Designing a binder for bile acid 7-alpha dehydratase

The target in these notes is bile acid 7-alpha dehydratase, from bacteria.

Target sequence: MAFDLEAAEQIRQQKAKYCRYVDTKQFDAWEGIFKPDAKITFYNLDNSVMAEFNSIAELSAMSRRLFANAQTIHQTHNSEIEFKSATEATAIWSMEDWHIYAAKDGNPSKTMHGYGFYHEKWERINNDWRLARLELRRNILTYT

Starting binder: MSKNMRLGRVTFDGEQYIAFVFLEDGELKVDLYDVDDPDAPDPLETLTDDDAVDEVREQFSNIV

Every structure, contact and outcome described here was computed by a structure prediction model, and real binding may turn out differently.

Trial 1 made a single mutation to the starting binder, R57->S, in its first helix. The arginine lay against M62, R65 and L66 on a target helix, and its side chain hydrogen-bonded to the backbone of R65. It also brought its positive charge close to that of R65. The mutant was computed to be far more favorable, and became the best design so far. S57 kept only the contact with M62, while V53 of the binder came to rest against R65. The likely reason is that two like charges no longer faced each other, which would outweigh the lost contacts.

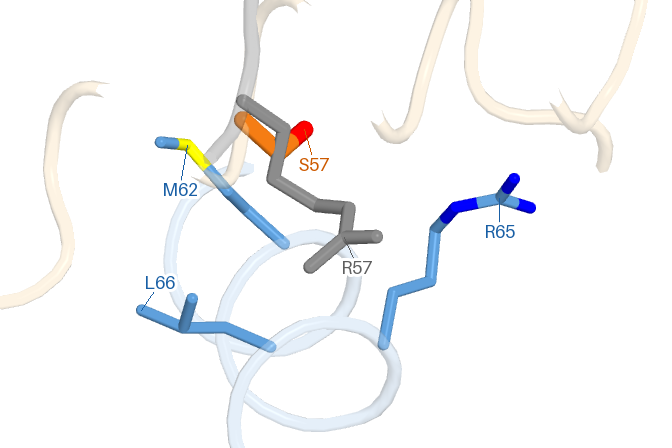
Close-up of R57->S, with the old side chain in gray, the new one in orange and target residues M62, R65 and L66 in blue. Each close-up shows one of several predicted models, with close polar atoms joined by dashes; the text follows the consensus of the predictions, so the two can differ.

Trial 2 tested N62->P, in the loop near the binder's C-terminus. N62 touched M50 and L141 of the target, and its backbone hydrogen-bonded to R138. The mutant was inferior by the score, so the S57 design stayed the best so far. P62 kept all of those contacts and added one with M112. The contacts therefore do not explain the drop.

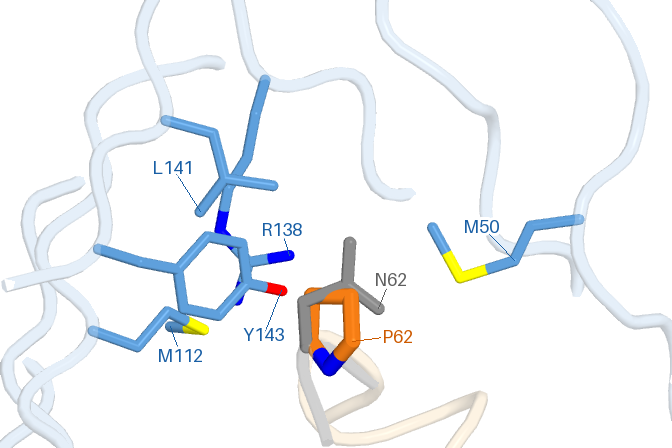
Close-up of N62->P, with target residues M50, M112, R138, L141 and Y143.

Trial 3 combined R6->Y + V64->W. R6, on the first strand, paired backbone to backbone with E52 of the target. V64, the last residue of the binder, sat against V22, W30 and F67, and its backbone hydrogen-bonded to Y18, H74 and Y118. Predicted affinity fell sharply, and the double mutant was set aside. W64 spread over W30, L59, S63, L66, F67 and H99, but its backbone kept only the bond to Y118. Y6 held its pairing with E52 and touched V49. Tryptophan may simply be too large for the space valine filled, though the two mutations were not separated.

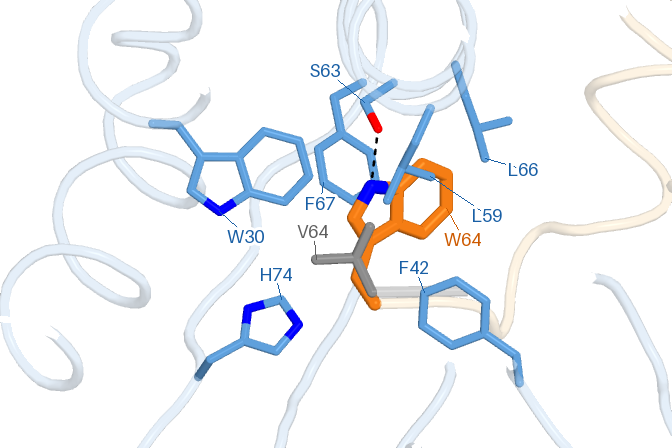
Close-up of V64->W, with target residues W30, F42, L59, S63, L66, F67 and H74.

Trial 4 changed the same terminal residue alone, V64->G, starting again from the S57 design with its valine against V22, W30 and F67. Computed binding went down by a wide margin, and the best design so far was unchanged. G64 kept all three backbone hydrogen bonds, to Y18, H74 and Y118, but had no side chain to touch V22, W30 or F67. Since only the side chain was lost, its greasy contacts probably matter here.

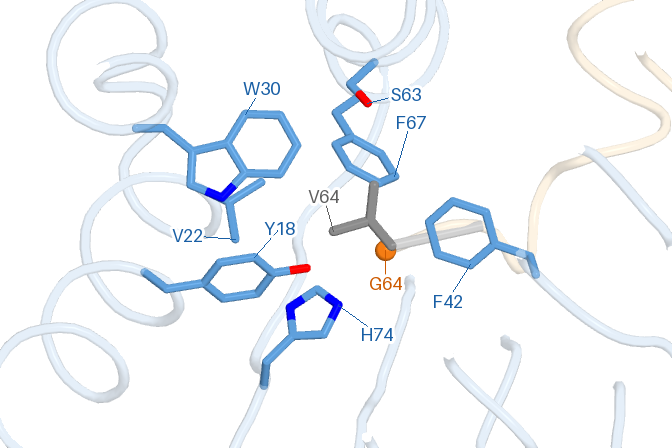
Close-up of V64->G, with target residues Y18, V22, W30, F42, S63, F67 and H74.

Trial 5 joined S57->Y + F60->M. S57 touched M62, and F60, in the loop just after the helix, lay against M50 and M62. The pair ranked lower than the best design so far, which was kept. Y57 reached M62, R65 and L66 and hydrogen-bonded to R65, while M60 held M50 but let go of M62. V53 also lost its contact with R65. The extra contacts of the tyrosine did not make up for whatever the pair cost, and the trial cannot say which mutation was to blame.

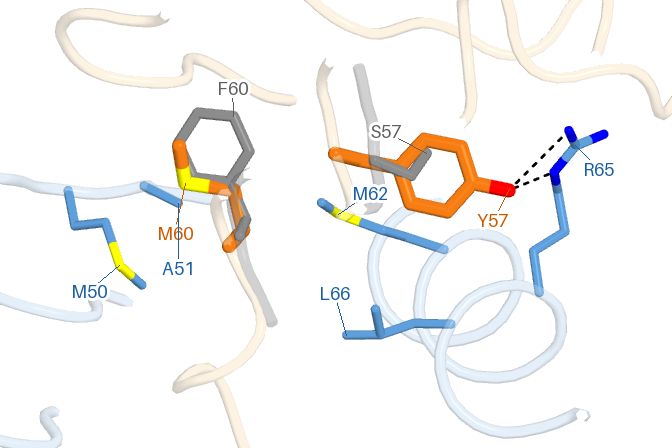
Close-up of F60->M and S57->Y, with target residues M50, A51, M62, R65 and L66.

Trial 6 paired R6->K + N62->Y. R6 was still bonded through its backbone to E52, and N62 still touched M50 and L141, with its backbone on R138. The double mutant was computed to be less favorable, and the S57 design remained in place. K6 kept its backbone pairing, and Y62 added M112 and Y143 to the contacts of the old asparagine. Nearby, G8 of the binder lost its backbone bond with M50. More contact at position 62 did not bring a better prediction, but the two changes remain entangled.

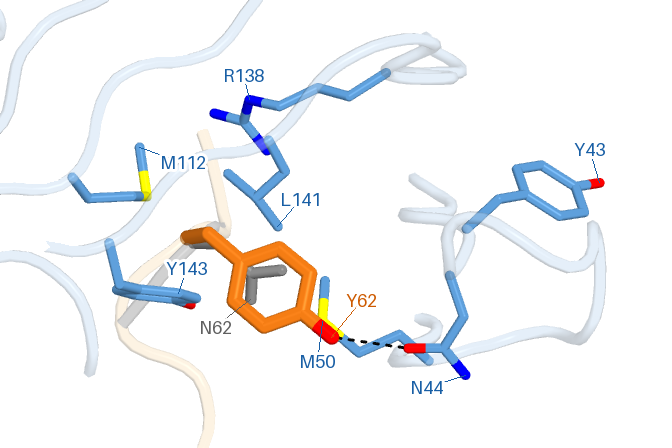
Close-up of N62->Y, with target residues Y43, N44, M50, M112, R138, L141 and Y143.

Trial 7 made L28->E + F60->L. L28, on the third strand, lay against A61, M62 and R65, and F60 against M50 and M62. Predicted affinity dropped steeply, so neither mutation was carried forward. The model could not place either new side chain with confidence, and no new contacts can be relied on. A charged glutamate in place of an oily leucine beside A61 and M62 may be part of the cause, but F60->L came with it.

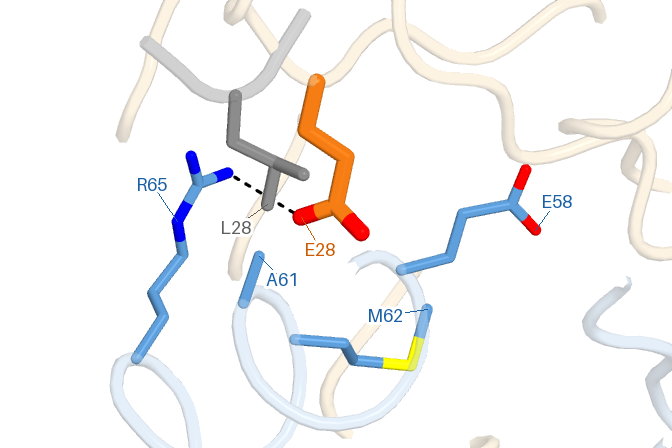
Close-up of L28->E, with target residues E58, A61, M62 and R65.

Trial 8 brought together F60->K + N62->P. F60 was in contact with M50 and M62; N62 touched M50 and L141 and held R138 through its backbone. The pair was superior by the score and became the best design so far, now carrying S57, K60 and P62. K60 left the two methionines and lay against Y143. P62 kept M50 and the bond to R138. The first strand also shifted its partners: N4 now paired with E52 instead of N54, and M5 moved from F53 to M50. A lysine can lie well against an aromatic ring, which may have helped. Proline alone had lowered the ranking in trial 2, so its value seems to depend on its surroundings, and F60->K was not tested by itself.

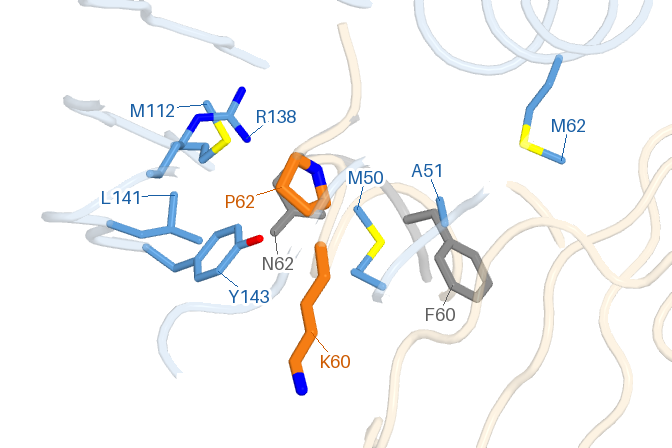
Close-up of N62->P and F60->K, with target residues M50, A51, M62, M112, R138, L141 and Y143.

Trial 9 tried N4->V + D51->K. N4, in the loop before the first strand, touched F53 and hydrogen-bonded to the backbone of E52 through both its own backbone and its side chain. D51, in the helix, lay close to D105 of the target, a pair of like charges. The double mutant ranked far lower, and the K60 and P62 design was kept. V4 lost the bonds to E52 and touched E58 instead, while K51 came only marginally near D105. Valine's side chain cannot hydrogen-bond as asparagine's can, which may explain part of the loss; reversing the charge at 51 brought no visible rescue.

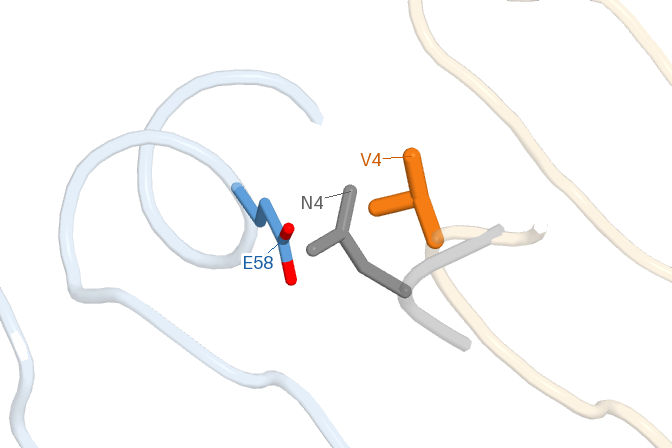
Close-up of N4->V, with the old binder laid onto the new pose and target residue E58.

Trial 10 made one small change in the helix, V53->I. V53 was only just within reach of R65. Computed binding went down sharply, and the mutation was dropped. I53 touched R65 more fully, yet N4 lost its pairing with E52 and its contact with F53, and M5 came away from M50. The added bulk may have disturbed the fit of the first strand, though the contacts show the change without proving its cause.

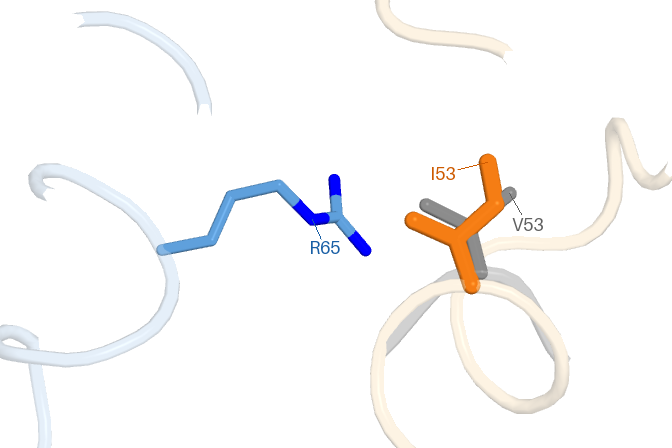
Close-up of V53->I, with the old binder laid onto the new pose and target residue R65.

Trial 11 tested R6->Q. In the best design so far, R6 paired backbone to backbone with M50. By the score the mutant was far inferior, and R6 stayed. Q6 made the very same backbone pairing, and no other contact changed. The contacts offer no explanation; the mutation removes a positive charge, but what that charge does is not visible here.

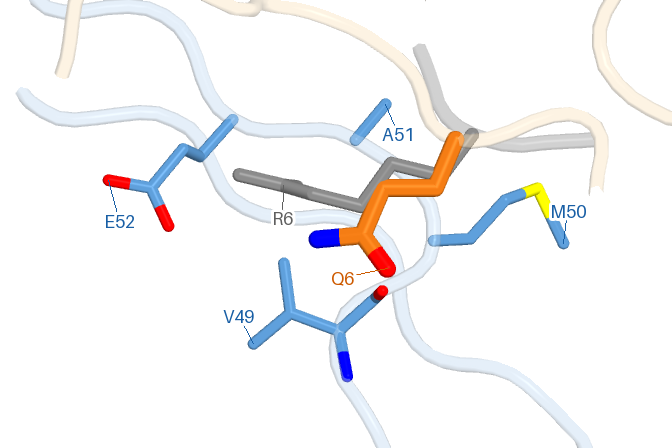
Close-up of R6->Q, with target residues V49, M50, A51 and E52.

Trial 12 returned to the C-terminal loop with P62->V. P62 touched M50, and its backbone hydrogen-bonded to R138. The mutant was computed to be much less favorable, so the proline was retained. V62 kept both contacts and added M112, L141 and Y143, while N4 lost its pairing with E52 and M5 its hold on M50. Proline is the more rigid residue, and that stiffness may suit this loop better than extra contact does.

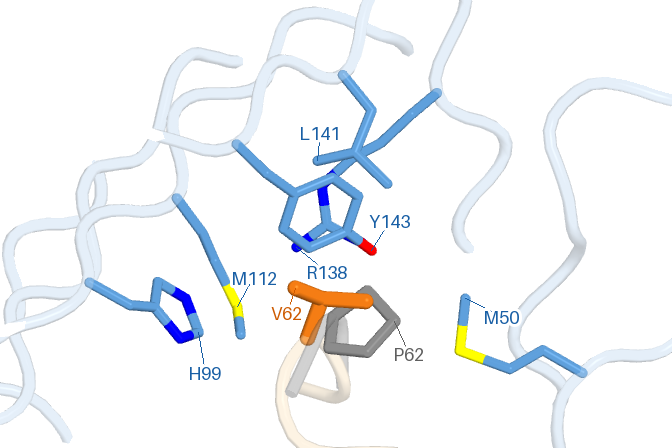
Close-up of P62->V, with target residues M50, H99, M112, R138, L141 and Y143.

Trial 13 combined E58->M + V64->L. E58, in the helix, touched Y101 and formed a salt bridge with K104. V64 sat against V22, W30 and F67, its backbone bonded to Y18 and Y118. Predicted affinity fell, and the best design so far was left as it was. M58 kept Y101 and gained K110 but had no charge to offer K104. L64 held the same three greasy residues and added H74, while its backbone exchanged Y18 for H74. Losing the salt bridge is a plausible cost, but the leucine's share is unknown.

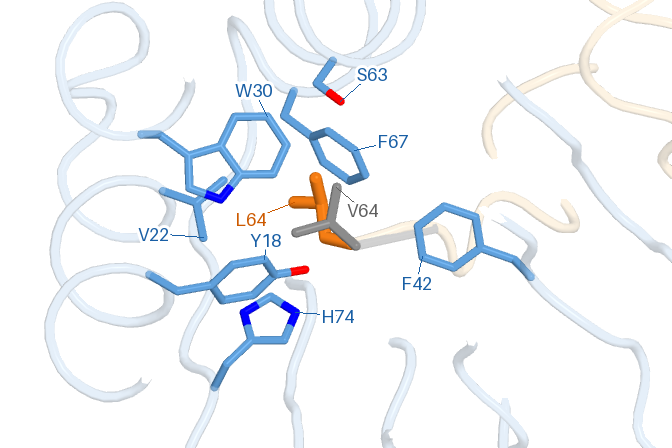
Close-up of V64->L, with target residues Y18, V22, W30, F42, S63, F67 and H74.

Trial 14 made V53->T, at the helix position that came only marginally near R65. The mutant ranked far lower, and V53 was kept. The model gave T53 no reliable placement, so its contacts cannot be read. Threonine is close to valine in size but more polar, which suggests that an oily side chain is preferred here.

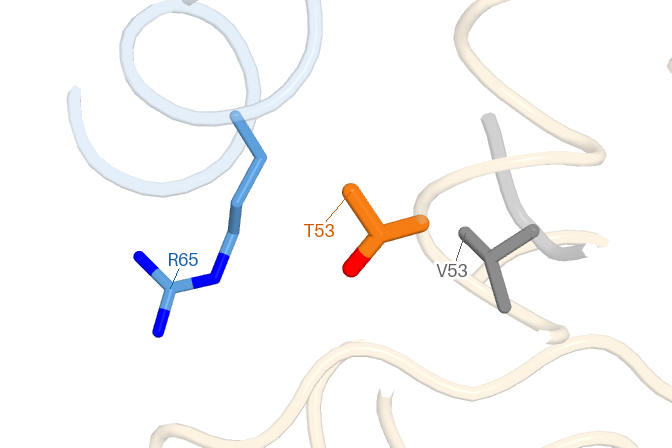
Close-up of V53->T, with target residue R65.

Trial 15 tested S57->H, at the position changed in trial 1. S57 made only a marginal approach to L66. Computed binding went up, and the H57 design became the best so far. H57 lay against both L66 and Y101, and L28 gained a contact with L66. N4 lost its pairing with E52, evidently without spoiling the result. The aromatic ring of histidine probably fills space that serine left open.

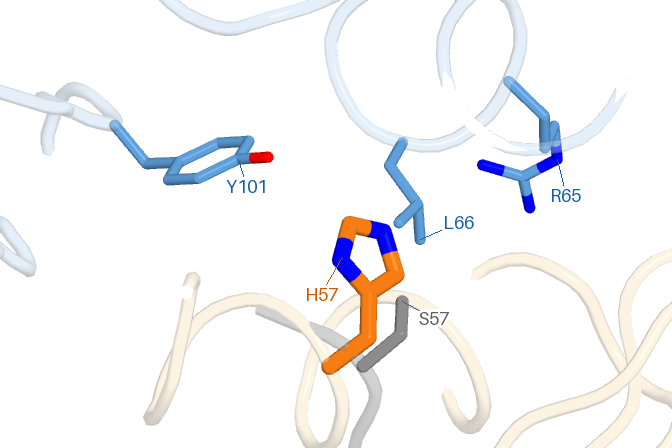
Close-up of S57->H, with target residues R65, L66 and Y101.

Trial 16 made I63->D, next to the terminal valine. I63 was surrounded by F42, M50 and L66. The mutation was computed to be strongly unfavorable, and isoleucine stayed. The binder's pose shifted: D63 turned up beside H99 and M112, hydrogen-bonded to Y101, and D54 lost its salt bridge with K104. A charged side chain is a poor match for the oily surroundings that isoleucine had occupied, which would explain the move.

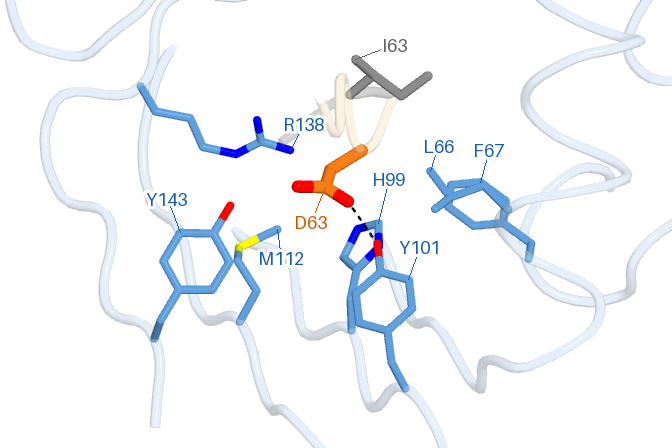
Close-up of I63->D, with target residues L66, F67, H99, Y101, M112, R138 and Y143.

Trial 17 made K60->F, restoring the starting residue at that position within the H57 design. K60 lay against Y143. The mutant ranked far below the best design so far, and the lysine was kept. F60 took up M50 and M62 again, the pose shifted, and M5 lost A51 and L66. Phenylalanine's greasy contacts evidently did not compensate for the changes around them.

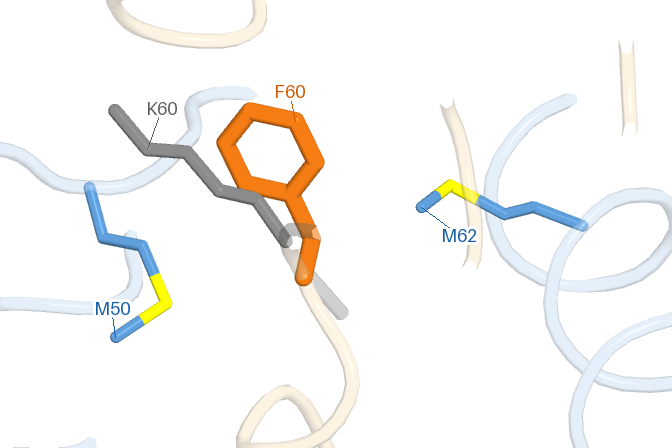
Close-up of K60->F, with the old binder laid onto the new pose and target residues M50 and M62.

Trial 18 tested F22->M, on the second strand. F22 came only marginally near M62. Predicted affinity fell a long way, and the mutation was rejected. M22 had no steady contact with the target; R6 lost its pairing with M50, and I63 lost its contact there too. With so little direct contact at position 22 before or after, the interface does not account for the size of the drop.

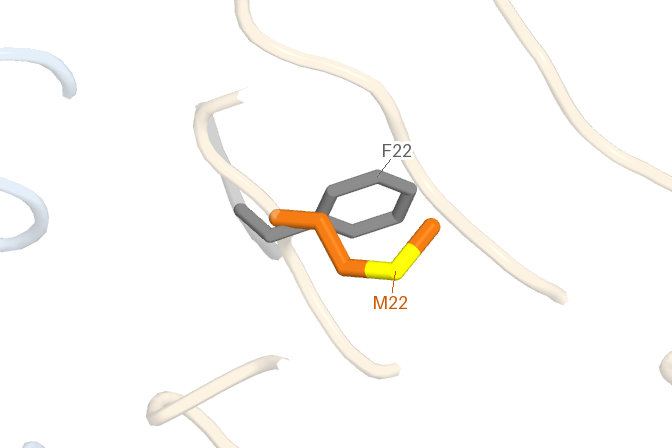
Close-up of F22->M, with the old binder laid onto the new pose and no target residue close enough to be drawn.

The best design overall was therefore the one from trial 15. It differs from the starting binder by R57->H, F60->K and N62->P, and is computed to be far more favorable.

Final binder: MSKNMRLGRVTFDGEQYIAFVFLEDGELKVDLYDVDDPDAPDPLETLTDDDAVDEVHEQKSPIV

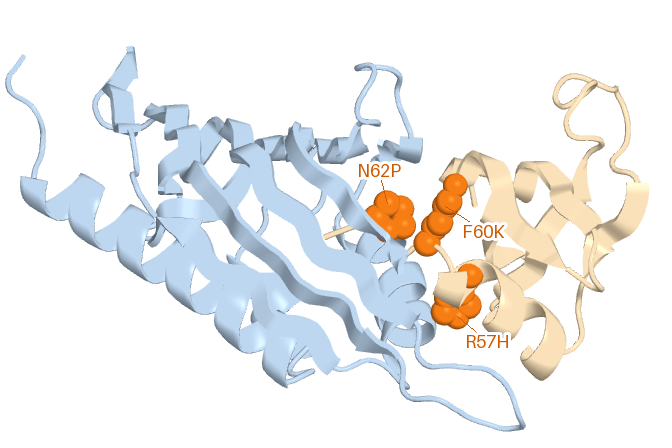
The whole final complex, with the target in pale blue, the binder in pale orange and the side chains that differ from the start as orange spheres.

What does this target want from a binder? The predictions favor an oily C-terminal end. Position 64 suits valine, against V22, W30 and F67: glycine alone did far worse, while tryptophan and leucine lost only in company with other mutations. Position 63 wants a greasy side chain among F42, M50 and L66, and the one charge tried there did badly.

At position 57, avoid a positive charge facing R65. Serine was better than arginine, and histidine, reaching L66 and Y101, was better still; tyrosine lost, but alongside F60->M. At position 60, lysine against Y143 is favored over phenylalanine in the final setting. Proline at 62 did well with K60 but not with F60, and valine there was far worse despite touching more, so counting contacts is a poor guide.

Keep V53, R6 and F22, whose single replacements all lost heavily for reasons the contacts mostly leave open. The evidence for L28, N4 and E58 is weaker, because their mutations were tested in pairs, but it leans toward an oily residue at 28, asparagine at 4 and an acid at 58 to meet K104. D50 and D54 also form predicted salt bridges, D50 with R65 and D54 with both R65 and K104. Neither was mutated, but negative charge is a sensible match for this positively charged patch.